Biochemist: The target is a lipocalin-like domain-containing protein from bacteria, or possibly one domain of it: MKWILALMAVSALTASAADISGNWKATAEGPNGAMERTFVFKVEGNKVTGESNSSMMGKSTISDGKVEGDTVTFTLNGKFGDQEVKLNYKGKINGNEIKFSSEMAGGGGGGAPIEWTAKKQ

The starting binder is a nanobody, numbered sequentially rather than by an antibody scheme: QVQLVESGGGLVQPGGSLRLSCAASGFTVSERDMYWVRQAPGKGPEWLSHMSPGSGTKKYTDSVKGRFTISRDNAKNTLYLQMNSLKPDDTAVYYCVAIEDFNIEYLYWGQGTQVTVSS

Structure prediction before any mutation:
Amino acid sequence: MKWILALMAVSALTASAADISGNWKATAEGPNGAMERTFVFKVEGNKVTGESNSSMMGKSTISDGKVEGDTVTFTLNGKFGDQEVKLNYKGKINGNEIKFSSEMAGGGGGGAPIEWTAKKQ
Amino acid sequence: QVQLVESGGGLVQPGGSLRLSCAASGFTVSERDMYWVRQAPGKGPEWLSHMSPGSGTKKYTDSVKGRFTISRDNAKNTLYLQMNSLKPDDTAVYYCVAIEDFNIEYLYWGQGTQVTVSS
Repeated sequence: MKWILALMAVSALTASAADISGNWKATAEGPNGAMERTFVFKVEGNKVTGESNSSMMGKSTISDGKVEGDTVTFTLNGKFGDQEVKLNYKGKINGNEIKFSSEMAGGGGGGAPIEWTAKKQ
Repeated sequence: QVQLVESGGGLVQPGGSLRLSCAASGFTVSERDMYWVRQAPGKGPEWLSHMSPGSGTKKYTDSVKGRFTISRDNAKNTLYLQMNSLKPDDTAVYYCVAIEDFNIEYLYWGQGTQVTVSS
């Protein structure tokens, strides 16, 4: 009597780059209460482009944006006055939510990243 | 608890002068990047001037360079903006802003002070 164990292969589609295209609203805890930032993403293949806005910093542009599985990374290029600044964002995508962390590019910041919760609008 | 309280705004004629003050509590002004920002009705924020921590290096946007001077009094924990040769286009709410050293997206704002330049 032969016992054959049938291994049921669950074929999960290996997620290629998640398509986060669209409008997102991110919030974080800030020193004067909740901070807000909006994102408009466009995904083409693995590449992410777009822009972000906040009421106090104004418009920032995305560069070096990539999505790989459930991970998205990009640089925001913004200004404080006439000083150009770069901010590194790293996010974990879960459906209509992305958990971002952000910090200054170039190693000038030694402190904790800012933690954002982004929701697709 | 960090607080910034702006004062010294008001109505002034073109060519006049005002000195804005920003009294800070909960942190030391010489230890943070400090800014003056203004917002006119229907416009986005304009970042006017910066004072670095420690050395106090001063920077200005072109629209105010030569007319406005940022300074601080560490004994009073206060930031200042001396505004000379005021123009109607300088009419705005003026804000004092502090930034965390390592998280520049952490912005502390005061309530603002209104400056109106009108004949």

How does it sit?

Structural biologist: Structures and outcomes here are computed rather than measured, with each substitution's effect inferred from the predicted interface. The binder's CDR3 loop lies across the target's strands, with Ile104 against a hydrophobic patch and Glu105 in a salt bridge with target Arg37. Binder Tyr35, Trp47, Ile99 and Leu107 gather around target Phe80, while framework residues cover target Met56.

Biochemist: What happens in CDR3 with tyrosine in place of Asn103 and histidine in place of Tyr106?

Structural biologist: The variant ranks level with the start, which remains the incumbent. The pose shifts, and position 103 trades target Ile114 for Val85, Met104 and a hydrogen bond to Gln83. His106 only grazes the target, where tyrosine lay against Gly30, Pro31, Met35 and Ile114. Gains and losses may cancel.

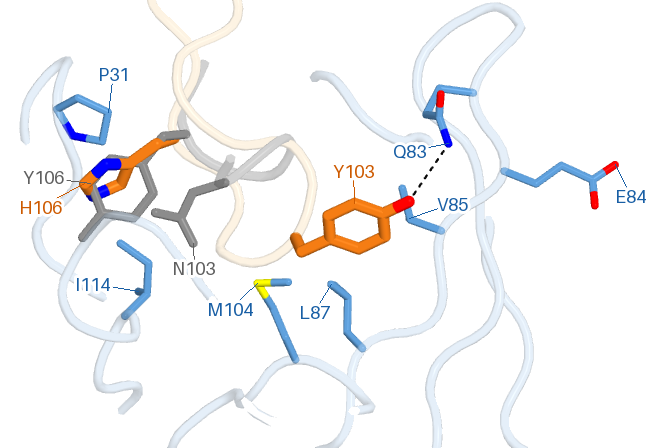
Tyr103 and His106 near target Pro31, Gln83 and Ile114, with the old binder overlaid on the new pose, old side chains gray, new ones orange and target residues blue. Dashes in these pictures mark polar contacts in a single prediction; some don't hold up in repeat predictions, and the text doesn't count them.

Biochemist: And methionine in place of Asn103, with phenylalanine in place of Glu105?

Structural biologist: That scores below the incumbent, and no reliable pose emerges. Phenylalanine cannot reproduce glutamate's salt bridge or its hydrogen bonds to target Tyr89 and Ser102, a plausible cause, though methionine may contribute.

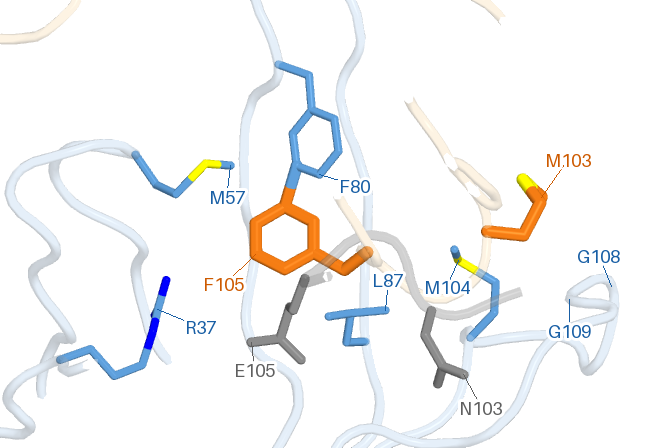
Met103 and Phe105 with target Arg37, Leu87 and Met104.

Biochemist: In CDR1, what about alanine in place of Tyr35?

Structural biologist: It is predicted to be neutral and is not adopted. Alanine still touches target Phe80, so the ring seems dispensable here.

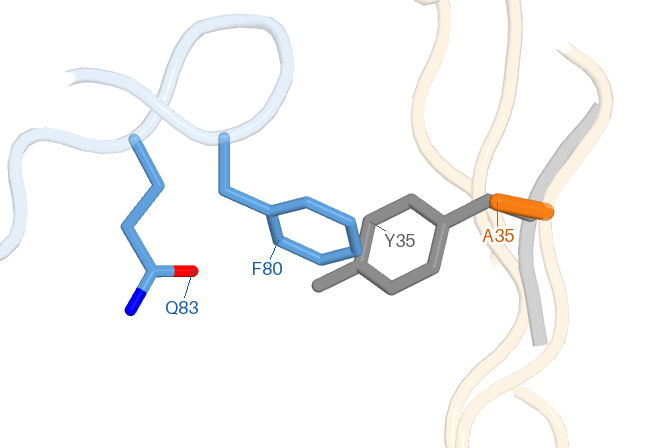
Ala35 with target Phe80 and Gln83.

Biochemist: Arginine in place of Glu105, and lysine in place of Tyr106?

Structural biologist: The pair ranks worse, leaving the pose uncertain. A positive charge replacing the partner of target Arg37 could be repelled, although the tyrosine's packing is also at stake.

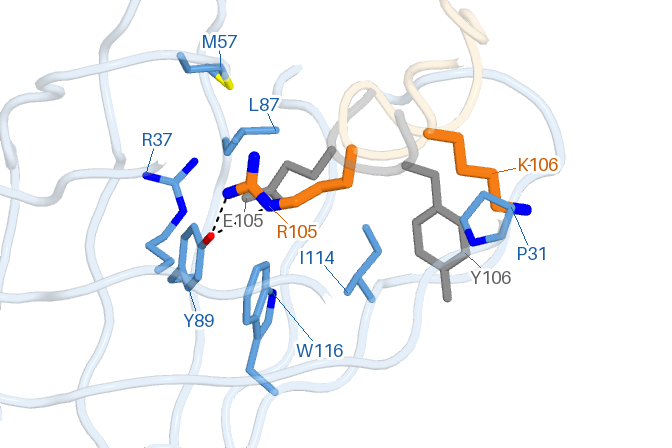
Arg105 and Lys106 with target Pro31, Arg37 and Tyr89.

Biochemist: How does leucine in place of Ile104 fare?

Structural biologist: It is predicted to be deleterious, with no dependable pose. Isoleucine nestles against target Phe80, Val85, Leu87 and Met104. Leucine is similarly hydrophobic but branches farther from the backbone, so shape probably matters.

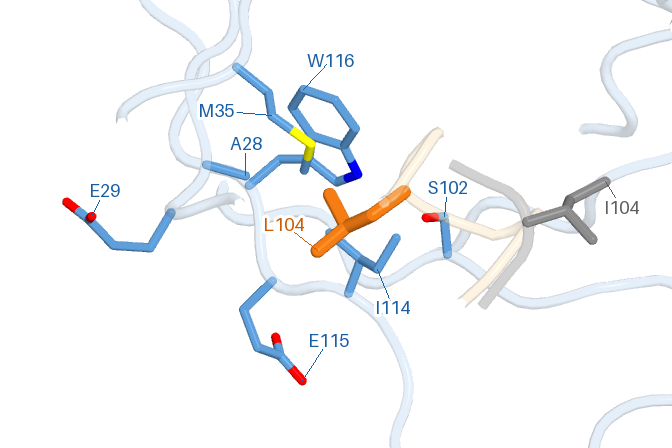
Leu104, with the variant overlaid on the earlier pose, and target Met35, Ile114 and Trp116.

Biochemist: Take aspartate in place of Glu105, with histidine in place of Tyr106.

Structural biologist: This scores below the incumbent and cannot be placed with confidence. Aspartate keeps the charge but may be too short for target Arg37, Tyr89 and Ser102. His106 was tolerated with a different partner, which casts suspicion on aspartate without isolating it.

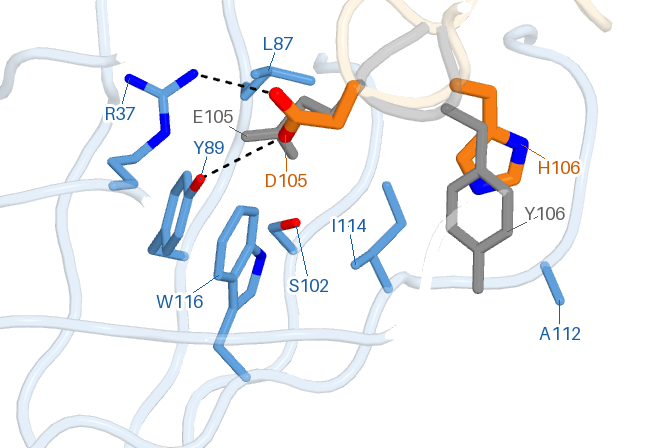
Asp105 and His106 with target Arg37, Tyr89 and Ile114.

Biochemist: Leucine in place of Tyr35, and glutamine in place of Tyr106?

Structural biologist: Together they rank worse, and the binding mode is unresolved. Both rings go, one from target Phe80 and one from the surface around Pro31. Since alanine suffices at 35, either leucine's shape or glutamine's polarity might be responsible.

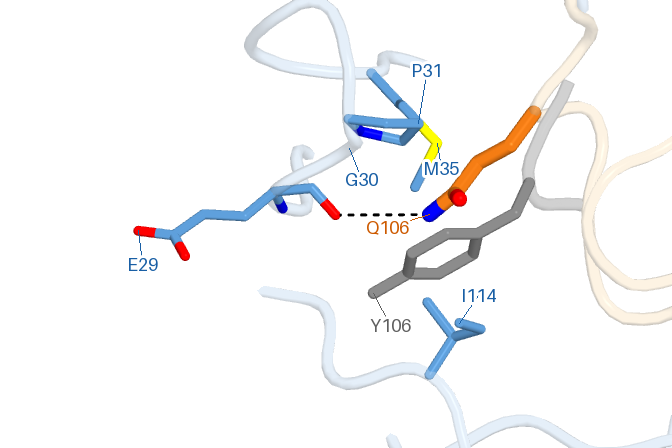
Gln106 with target Gly30, Pro31 and Met35.

Biochemist: What of valine in place of Tyr35, with phenylalanine in place of CDR3's Leu107?

Structural biologist: The combination is predicted to be deleterious. Both original residues touch target Phe80, and Leu107 also meets Met56. That packing may be disturbed, but without a trustworthy pose the cause stays open.

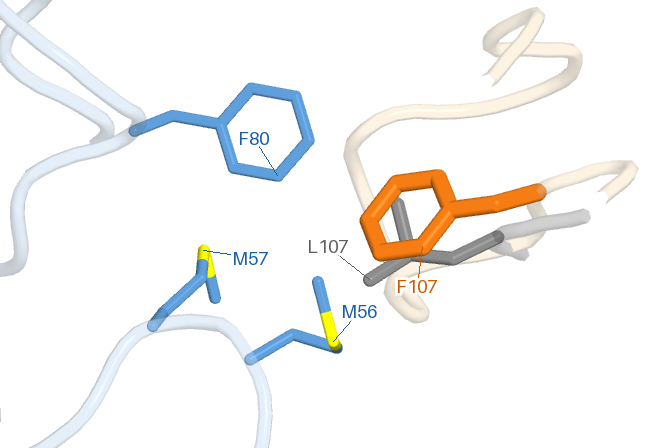
Phe107 with target Met56, Met57 and Phe80.

Biochemist: Within CDR3, leucine in place of both Ile99 and Ile104?

Structural biologist: It ranks worse and yields no convincing pose. Both isoleucines contact target Phe80, but Leu104 alone already scores below the incumbent, so this says little about position 99.

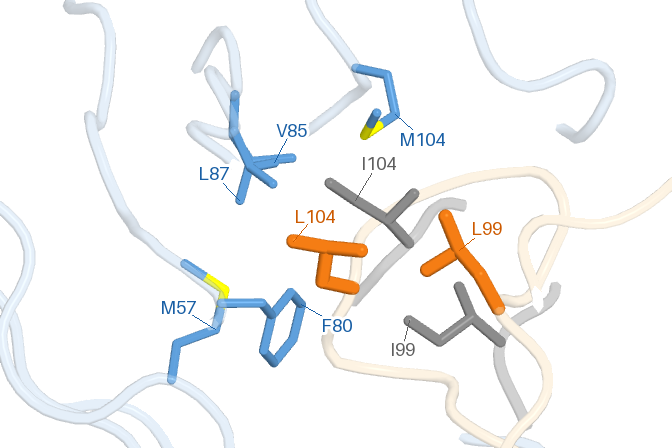
Leu99 and Leu104 with target Phe80, Val85 and Leu87.

Biochemist: In the same loop, phenylalanine in place of Asp101 and tyrosine in place of Leu107?

Structural biologist: This variant scores above the start and becomes the incumbent. Tyr107 keeps leucine's contacts with target Met56 and Phe80, neighbours that suit an aromatic ring. Position 101 has no consistent contact before or after, while His50 in CDR2 gains packing and a hydrogen bond with target Asp82. Neither substitution can take sole credit.

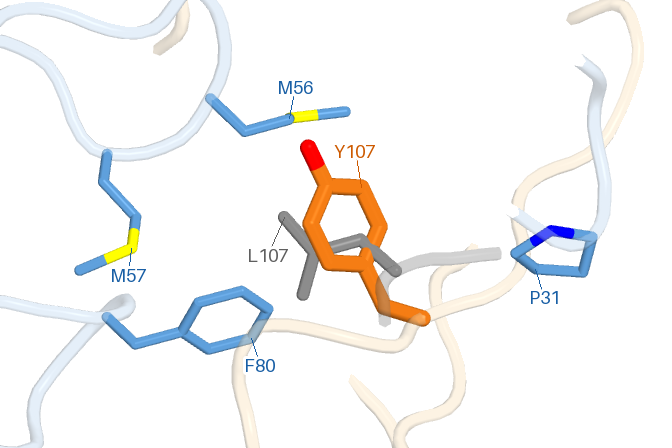
Tyr107 with target Pro31, Met56 and Phe80.

Biochemist: On that background, asparagine in place of Ile99?

Structural biologist: It is predicted to be beneficial and is carried forward. The smaller, polar residue still touches target Phe80, and binder Asn103 now reaches target Met104. The loop may settle differently, though these contacts hardly explain the gain.

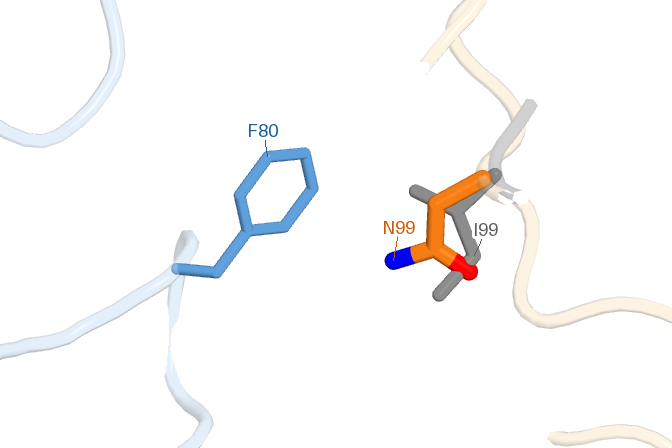
Asn99 with target Phe80.

Biochemist: Then isoleucine in place of Tyr35, and tryptophan in place of Asn99?

Structural biologist: That ranks far worse, with no credible pose. Isoleucine cannot make the hydrogen bond Tyr35 now forms with target Gln83, and tryptophan may crowd target Phe80, which both positions touch.

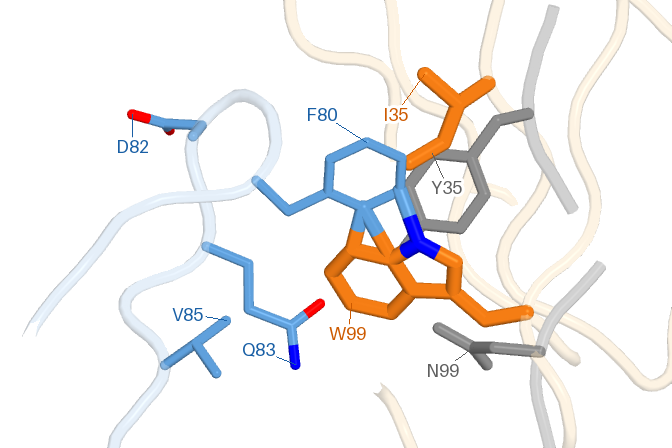
Ile35 and Trp99 with target Phe80 and Gln83.

Biochemist: Glycine in place of Tyr106?

Structural biologist: It scores far below the incumbent, and the pose becomes uncertain. Glycine removes the side chain resting on target Pro31 and Ile114, and may also loosen CDR3.

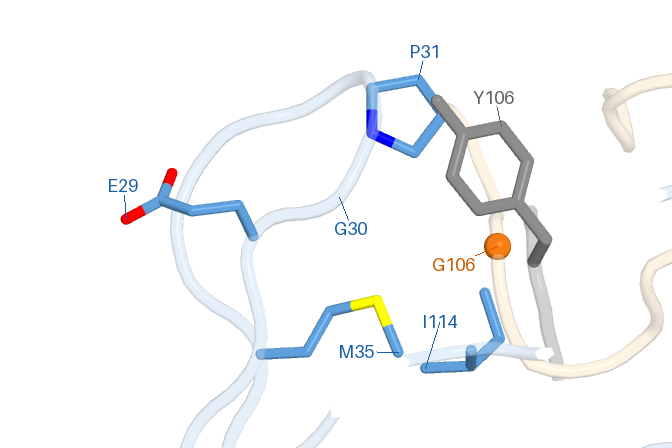
Gly106 with target Pro31, Met35 and Ile114.

Biochemist: And leucine in place of Tyr106?

Structural biologist: The two rank about equally, so tyrosine stays. Leucine keeps target Ile114 and exchanges Pro31 for Met35, suggesting that nonpolar bulk can stand in for the ring.

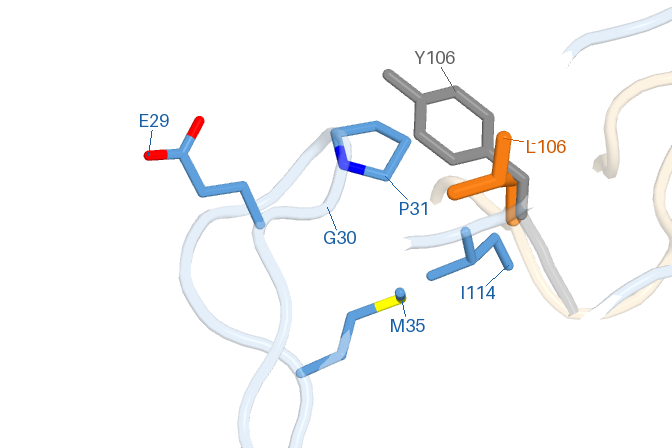
Leu106 with target Pro31, Met35 and Ile114.

Biochemist: What about methionine in place of Asn99, with aspartate in place of Phe101?

Structural biologist: The pair is predicted to be neutral and is not kept. Met99 retains target Phe80, and Asp101 brushes target Met104 and Gly109. Binder Tyr107 gains target Met57, while contacts with target Gln83 and Met104 are lost elsewhere. Phe101 appears inessential, at least alongside methionine.

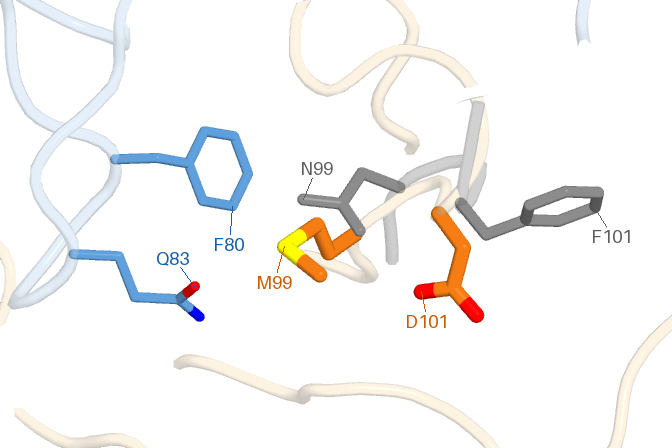
The Met99 and Asp101 variant with target Phe80 and Gln83.

Biochemist: Leucine in place of Phe102, also in CDR3?

Structural biologist: That ranks worse. Leucine keeps target Gly111 and adds Gly109, but binder Val97 loses target Phe80, and Asn103 loses target Met104 and a hydrogen bond to the Ser102 backbone. A flat ring may seat better against this glycine-rich loop.

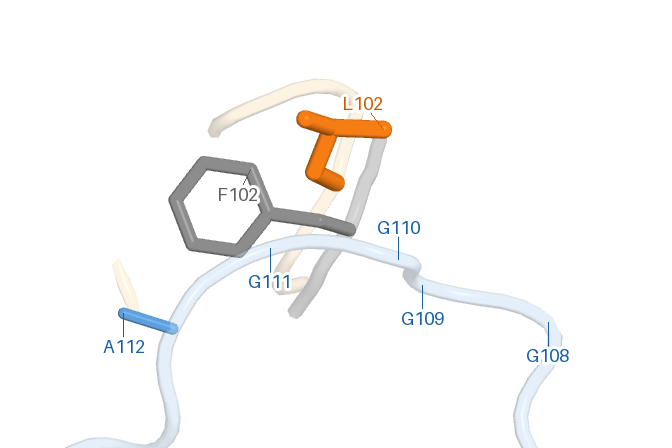
Leu102 with target Gly109, Gly110 and Gly111.

Biochemist: Tyrosine in place of CDR1's Arg32, and arginine in place of Asn103?

Structural biologist: This scores above the incumbent and replaces it. Position 103 leaves target Ser102, Met104 and Ile114 to lie against Ala112 and hydrogen bond with its backbone, a reach that suits arginine. Binder Phe101 picks up target Met104. Neither residue at 32 makes a lasting contact, but an indirect contribution remains possible.

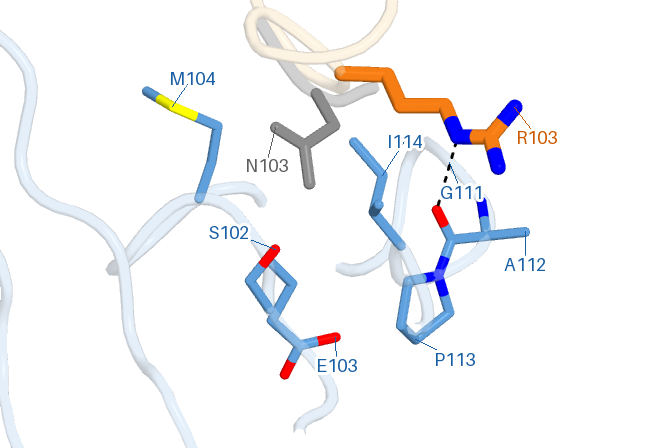
Arg103 with target Met104, Ala112 and Ile114.

Biochemist: And aspartate in place of Tyr106?

Structural biologist: It is predicted to be strongly deleterious. Tyrosine rests on target Gly30 and Pro31, whereas aspartate only skims them, along with Met35 and Ile114. Binder Arg103 also loses its packing against target Ala112. A short, charged side chain probably suits this nonpolar surface poorly.

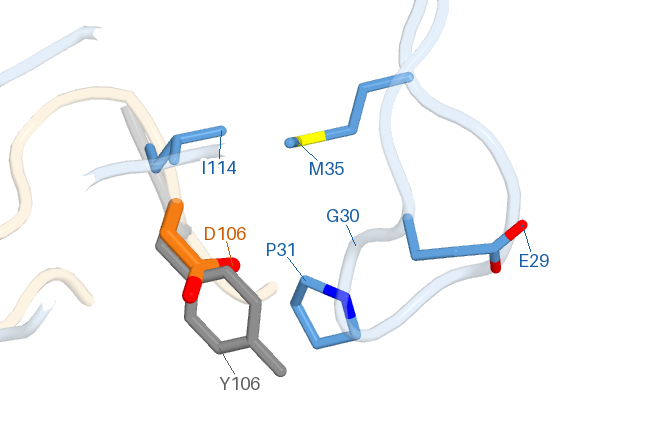
Asp106 with target Gly30, Pro31 and Ile114.

Biochemist: Which design comes out best overall?

Structural biologist: The one carrying Tyr32, Asn99, Phe101, Arg103 and Tyr107, which ranks far better than the start and has a confidently predicted interface: QVQLVESGGGLVQPGGSLRLSCAASGFTVSEYDMYWVRQAPGKGPEWLSHMSPGSGTKKYTDSVKGRFTISRDNAKNTLYLQMNSLKPDDTAVYYCVANEFFRIEYYYWGQGTQVTVSS

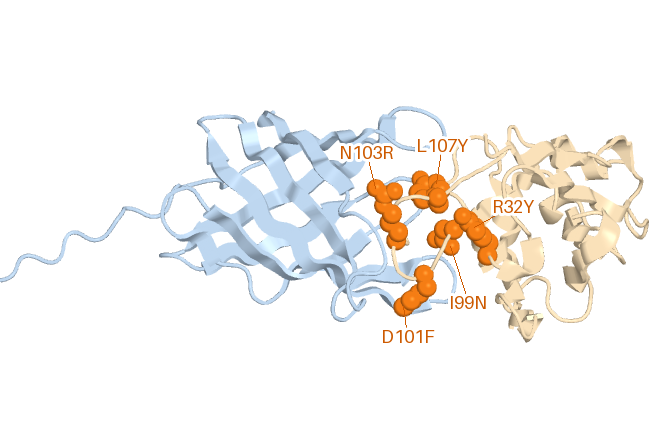
The final complex, with the target pale blue, the binder pale orange and side chains that differ from the start as orange spheres.

Biochemist: So what does this target want from a binder?

Structural biologist: The predictions favor surrounding target Phe80 and Met56 with binder residues such as Trp47 and Tyr107, with asparagine preferred to isoleucine at 99. They favor isoleucine at 104 for the hydrophobic patch, and glutamate at 105 for target Arg37, Tyr89 and Ser102, although glutamate is only ever replaced alongside another substitution. Position 102 prefers phenylalanine to leucine, and 106 does well with tyrosine or leucine. At the edges, binder His50 and Lys59 engage target Asp82, and Arg103 meets the target's backbone.

They disfavor leucine at 104 and, strongly, glycine or aspartate at 106. Branched aliphatic residues at 35 and tryptophan at 99 also warrant caution, though that evidence comes only from paired substitutions.